The binder covers a patch of two helices, their adjoining loops and a little strand surface on a bacterial ribosomal subunit interface protein. Alanines and tyrosines form the middle of this patch, with acidic side chains around them. The effects on binding described here, like the structures, are inferred by computation and have not been measured.

Target: MRTNIKATGVELTAALKAYVDDKMSMLDKFVGGYEDVYADVEIGKRTKHHKTGDWFFAEANLYLSGRAARQVNEEADLYAAIDKMKDGLAALVRNREKRKNTLFRRGARRIKNFFRPGD

Starting antibody Fv: VH: QVQLVQSGAEVKKPGASVKVSCRASGYTITNTLISWVRQAPGQGLEWMGWILGGRDFADYSQKLQGRVTMTTDTSTNTVYMELRTLQSDDTAVYYCAREEIPLTSDYEGGGFDVWGQGTTVTVSS VL: DVVMTQSPLSLPVTLGQPASISCRSSQSLLLNGENYYLNWFQQGPGQSPRRLIYKASNRASGVPDRFSGSGSGTDFTLKISRVEAEDVGVYYCMQEVTTPYTFGGGTKVEIK

Co-folded model of the target and the binder:
């Protein structure tokens, strides 16, 4: 999928971009039923006042036919944060399908913001 | 002190395979990129591909796609490069080189900061 | 692929005199609006390459200050302010902007 990447507190090298693109491409098999699929990904390093050492984050907004799924992961290792962000997005897509089935049985308007539009 | 130590020289026949090792010391290859670069006799340098230590992520130059495989063994802190279906124009010195990762590294700088000593592979009939 | 063109191919120099090596890329080496990902290496006879300059202008650790890199966009220069005997060898530029990573053809520096 098309992936826009921003890096904060780390240098976005060609290798790091390729890693993010590779992980996001693993989601392609889960999103084939949607239109206008793309992602905005931010990766980086930040200081955590309540935790020791450097902490890394990976944050994504995955857009599926104009609706967004958002995932944030923080780890002591940037590659682990990216891996878990990808896994979390995969789970959110699967849960959207499960909650879509639940909303159909209960009426769709009871559970809003399951995927946040325009995030 | 950071070092990359490669396996010894190899003489191969056309059609054979070669597997070169690159053992790192002074740092852990986990979550670091290692590239392979080769140099034919009297020629320049050619990038072959990279592998991310301890992760299922490698990318190869399109020229070598289908013939090259890179692997890591984090328990021995070693990277391997295997080149299959060797031809005479694969005769070269093969280098591993560390790419700097701008994550938790204690050093500053761009990639290819540490090179192995090189492994001569000779392909002759 | 990004084509890297070095000049000259051969550079005979006199000890103590300056030397200059040019590297030109087929596209901008600027990444993310911040840095030019252009490296310089020296390869002595029978030796592995050694990194001299990274990100166009940063001198690598342990490299003498007679070496300097400059340039932007597609045009880069390595300078040796005062050539010494140990500076002989082949010098390569390399781009680290996109795969496949590509090297210049090399510049052989020799003492005349």

Numbering is sequential along each chain. Binder residues are marked HC (heavy chain) or LC (light chain), and unmarked residues are the target's.

## Candidate 1: LC Y37R

Carrying LC Y37R, the binder is predicted to bind better than the starting design. The tyrosine hydrogen-bonds to E11 and rests against it, whereas arginine forms a salt bridge. Charge pairing with this acidic loop residue probably outweighs the like charge of LC E34, now close by. This becomes the template, the best design so far and the base for further replacements.

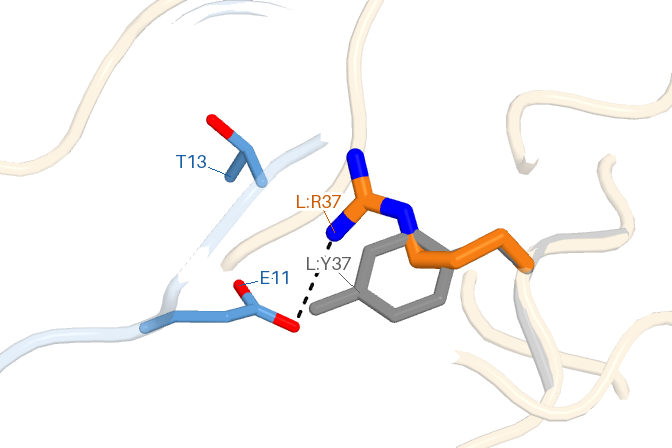
LC Y37R beside E11 and T13, with the old side chain gray, the new one orange and target residues blue. Dashes in these pictures mark polar contacts in a single prediction; some don't hold up in repeat predictions, and the text doesn't count them.

## Candidate 2: HC W50Q, LC L31Y

The HC W50Q, LC L31Y form is expected to grip the target far less tightly. In the template, the tryptophan lies on helical A15 and A18, and the leucine on T13. The candidate cannot be placed reliably, so lost packing is only a plausible explanation.

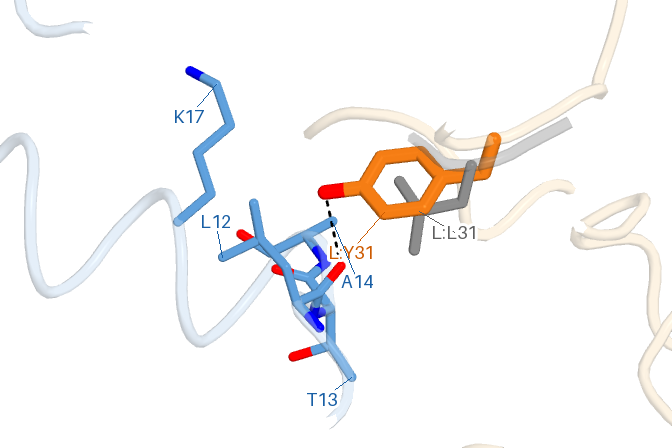
LC L31Y near L12, T13, A14 and K17.

## Candidate 3: HC L33A, HC T104S

If HC L33A and HC T104S are made, binding is predicted to be comparable. Alanine only grazes A15, where leucine packs, and serine gives up faint contacts with K45 and D54. Neither original side chain seems essential, and the template stays.

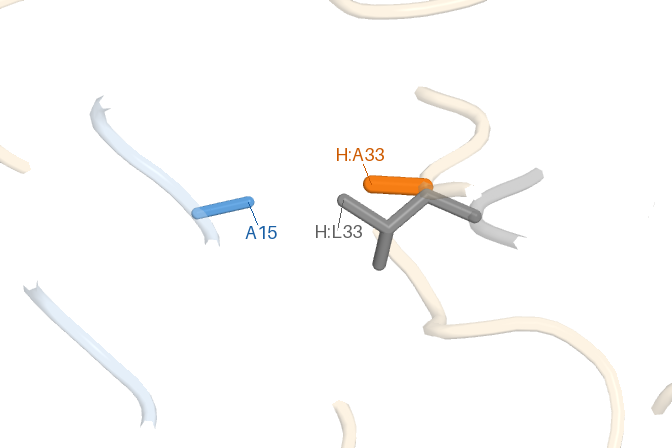
HC L33A beside A15.

## Candidate 4: LC N35D, LC R37Y

With LC N35D and LC R37Y, modelled binding is weaker than the template's. The restored tyrosine trades the E11 salt bridge for a hydrogen bond and packing, while aspartate loses the asparagine's hydrogen bond to E11. Both changes plausibly suit a carboxylate less well.

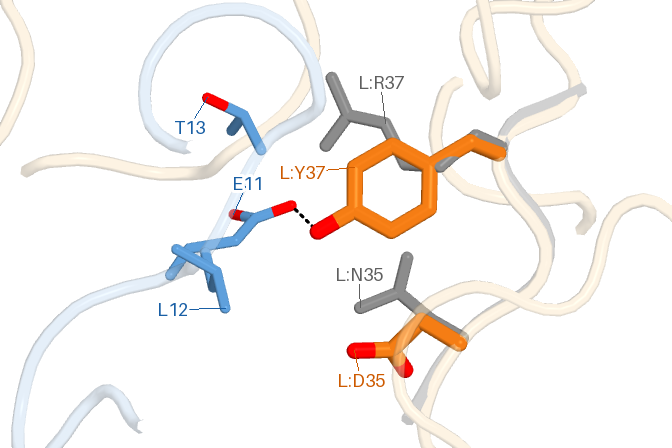
LC R37Y and LC N35D around E11, L12 and T13.

## Candidate 5: HC P102I, HC Y107K

The HC P102I, HC Y107K form is predicted to hold about as tightly. Isoleucine settles against L16, where proline only brushes T13, but lysine loses the tyrosine's light touch on E11, and HC L103 leaves Y79. These shifts may cancel, and neither replacement is kept.

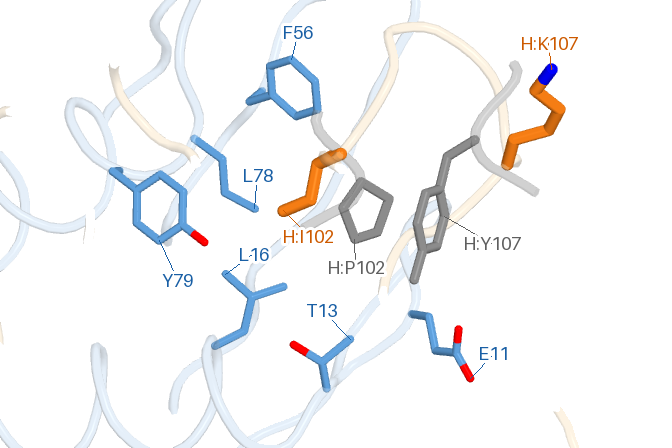
HC P102I and HC Y107K with E11, T13, L16 and Y79.

## Candidate 6: HC W50D, HC T104I

If HC W50D and HC T104I are made, binding is expected to be much poorer. No dependable complex emerges. The threonine only skims K45 and D54, so suspicion falls on replacing the ring over A15 and A18 with a charge that alanines cannot satisfy.

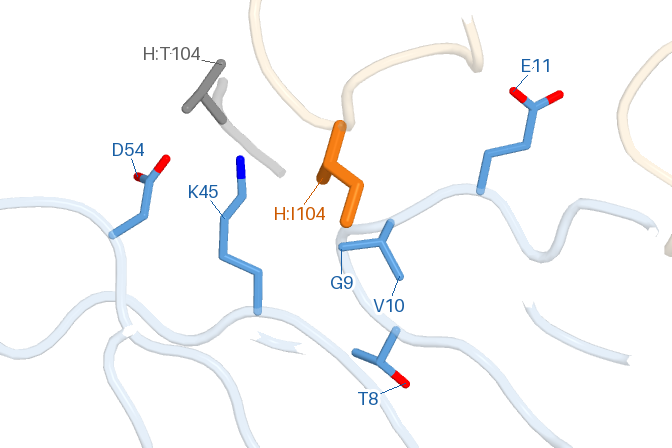
HC T104I, laid onto the template's pose, near V10, E11, K45 and D54.

## Candidate 7: HC W50L, HC L52M

Carrying HC W50L and HC L52M, the binder is greatly impaired in computed binding. Methionine preserves the packing on Y19 and Y79, but the new leucine makes no lasting contact with A15 or A18. Hydrophobicity without the tryptophan's reach appears insufficient, even with a new hydrogen bond from the HC D56 backbone to K23.

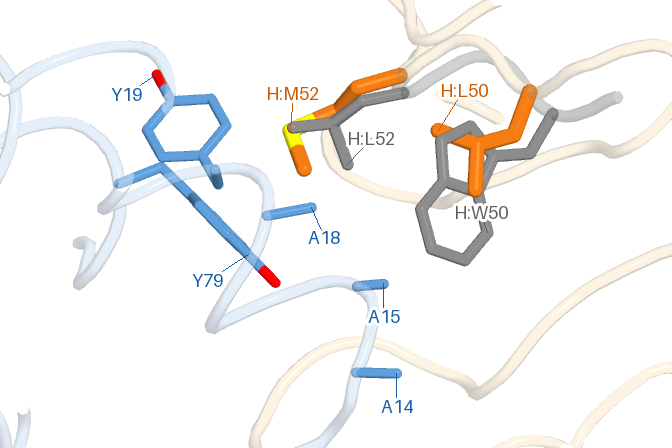
HC W50L and HC L52M facing A15, A18, Y19 and Y79.

## Candidate 8: HC R55H, HC I101V

The HC R55H, HC I101V form is modelled as gripping far less tightly. Histidine stays against Y79 and hydrogen-bonds to Y19, but the arginine's salt bridges to D77 and D83 are gone. That is the likelier cause, since the valine merely adds a glancing contact with Y79.

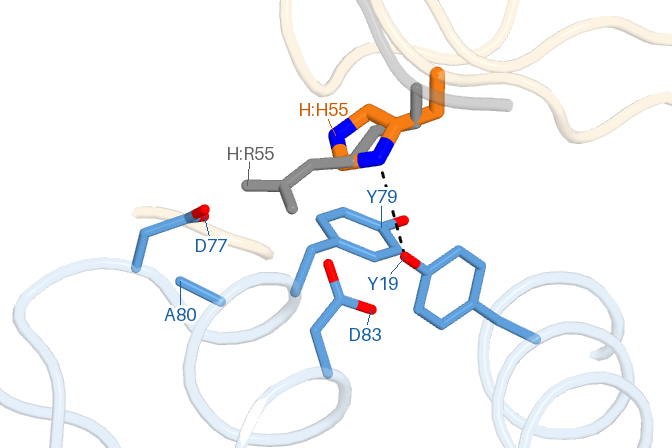
HC R55H among Y19, D77, Y79 and D83.

## Candidate 9: HC R55D

If HC R55D is made alone, predicted binding is far poorer. The new contacts are uncertain, but the replacement removes the arginine that bridges D77 and D83 and lies on Y79. An aspartate facing those two acids would probably be repelled.

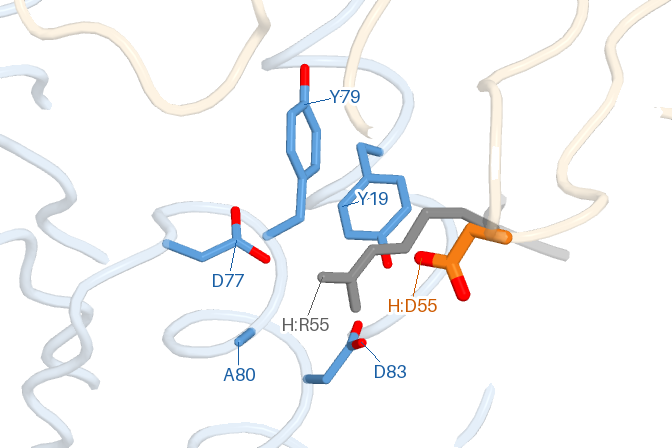
HC R55D, laid onto the template's pose, near D77, Y79 and D83.

## Candidate 10: HC R55L, LC N35Y

With HC R55L and LC N35Y, the binder falls far below the template in expected binding. There is no trustworthy placement to inspect. Leucine cannot pair with D77 and D83, and the bulky tyrosine may also disturb the site where asparagine hydrogen-bonds to E11.

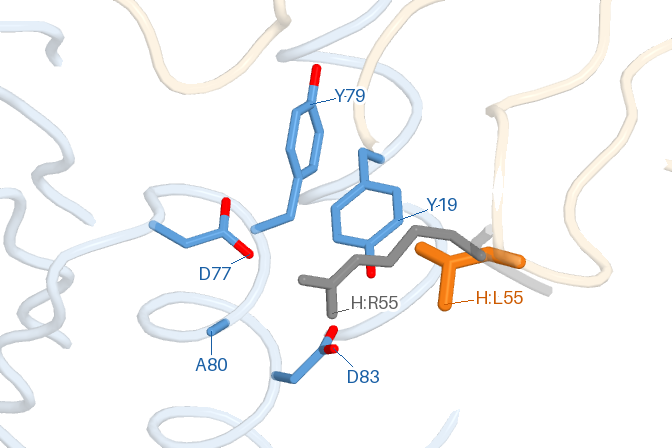
HC R55L, laid onto the template's pose, beside D77, Y79 and D83.

## Candidate 11: HC N31H, HC F57L

The HC N31H, HC F57L form is predicted to hold much more loosely. In the template, the asparagine hydrogen-bonds to D77 and leans on Y79, while the phenylalanine covers A18, Y19 and D22. The candidate's binding geometry is unresolved, and this pair alone cannot separate the two effects.

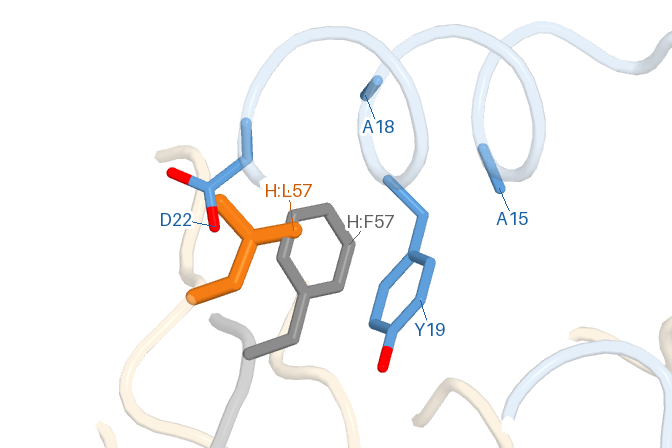
HC F57L near A15, A18, Y19 and D22.

## Candidate 12: HC F57L

If only HC F57L is made, computed binding is again far poorer. Leucine still meets A18, Y19 and D22, so the contacts do not explain the drop. Perhaps a flat aromatic ring fits this helix face more closely than a branched side chain.

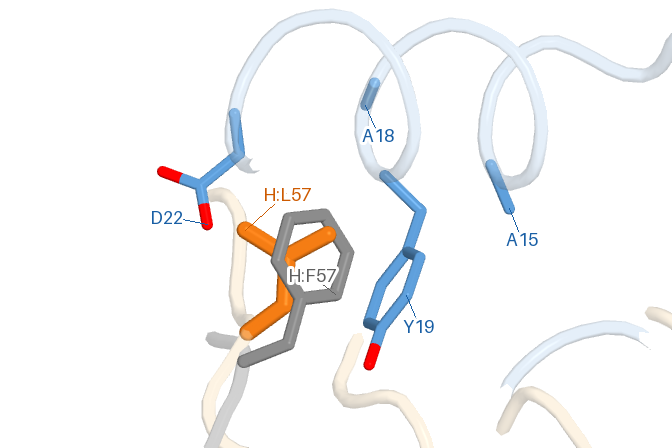
HC F57L against A18, Y19 and D22.

## Candidate 13: HC W50I, LC N35T

Carrying HC W50I and LC N35T, the binder is predicted to be weaker than the template. Threonine keeps the hydrogen bond to E11, while isoleucine loses A18 and scarcely reaches A15. Poorer coverage of the alanines is the more probable cause.

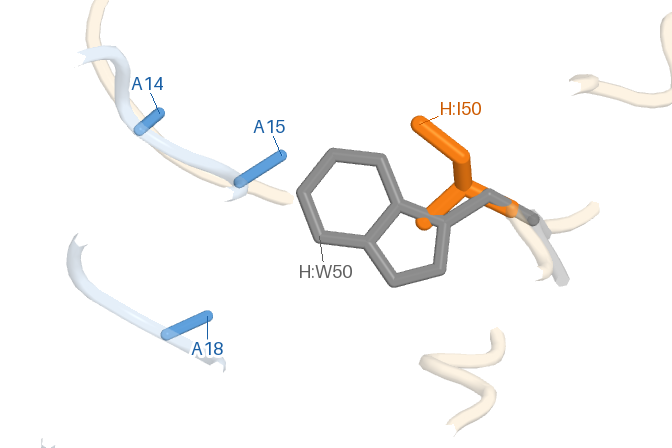
HC W50I opposite A14, A15 and A18.

## Candidate 14: HC N31I, LC N32L

The HC N31I, LC N32L form is expected to grip less tightly. Isoleucine loses both the D77 hydrogen bond and the Y79 packing. Leucine remains against L12 but cannot hydrogen-bond to its backbone. Losing either amide could contribute.

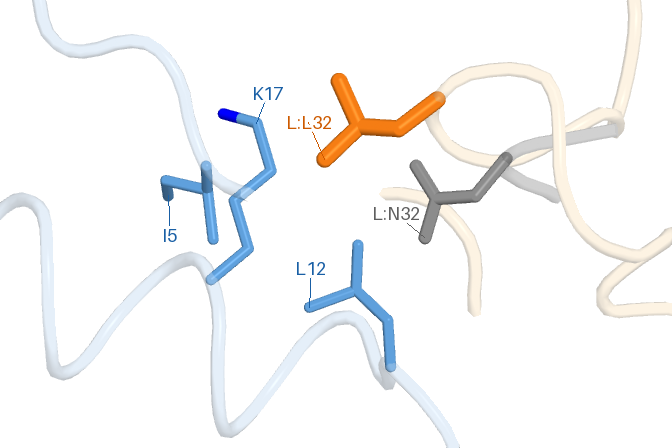
LC N32L near I5, L12 and K17.

## Candidate 15: HC E100V, LC N32D

If HC E100V and LC N32D are made, binding is predicted to be better. Aspartate stays against L12 without the asparagine's backbone hydrogen bond, which LC N35 now supplies. LC K55 also packs against E11, and LC E34 is no longer close to that acid. Neither side chain at HC 100 contacts the target steadily, though removing a negative charge may help against an acidic surface. The credit cannot be divided, and both replacements enter the template.

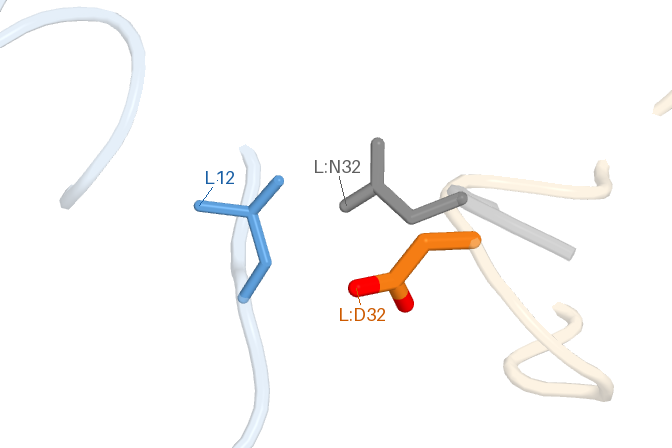
LC N32D beside L12.

## Candidate 16: HC L103I, HC G111A

With HC L103I and HC G111A, the binder improves on the new template in modelled binding. Isoleucine sits on hydrophobic F56 and L78, as leucine does, and HC 111 has no stable target contact either way. HC P102 gains packing on T13, but the contacts explain little else. A closer fit or a stiffer loop is possible, and both replacements are kept.

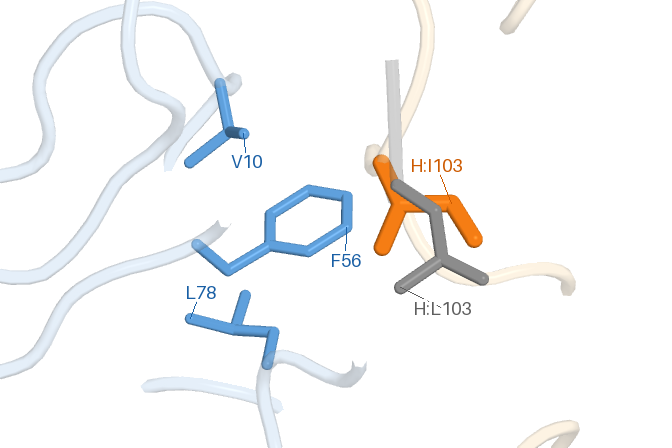
HC L103I with V10, F56 and L78.

## What the target wants

The best design is candidate 16, which combines LC Y37R and LC N32D with HC E100V, HC L103I and HC G111A. It is predicted to bind far better than the start, with a confidently modelled interface.

Final Fv: VH: QVQLVQSGAEVKKPGASVKVSCRASGYTITNTLISWVRQAPGQGLEWMGWILGGRDFADYSQKLQGRVTMTTDTSTNTVYMELRTLQSDDTAVYYCAREVIPITSDYEGGAFDVWGQGTTVTVSS VL: DVVMTQSPLSLPVTLGQPASISCRSSQSLLLDGENYRLNWFQQGPGQSPRRLIYKASNRASGVPDRFSGSGSGTDFTLKISRVEAEDVGVYYCMQEVTTPYTFGGGTKVEIK

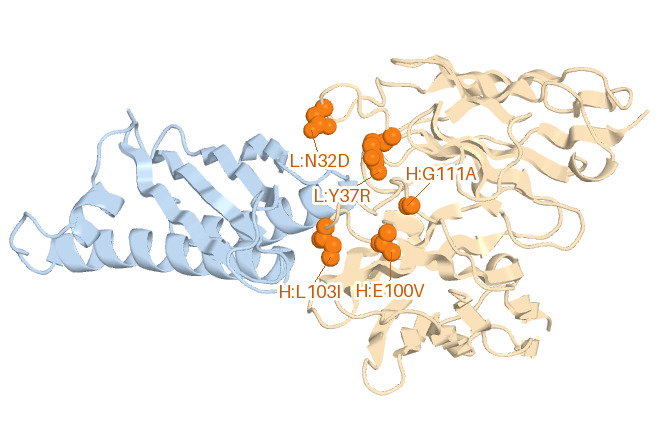
The final complex, with the target pale blue, the binder pale orange and side chains that differ from the start as orange spheres.

The predictions favor positive charge opposite the target's acids: HC R55 for D77 and D83, and LC R37 with LC K55 for E11. They favor broad aromatics on the helix face, HC W50 over A15 and A18 and HC F57 over A18, Y19 and D22, although the tryptophan is only ever replaced alongside another residue.

Around these, the favored design keeps aliphatic side chains at HC 52 for Y19 and Y79 and at HC 103 for F56 and L78, with hydrogen bonds from HC N31 to D77 and from LC N35 to the L12 backbone. HC 33, 102, 104 and 107 appear to tolerate the replacements tried. The predictions argue against shrinking either helix-facing aromatic, removing or reversing the charge at HC 55, and taking polar partners away from E11.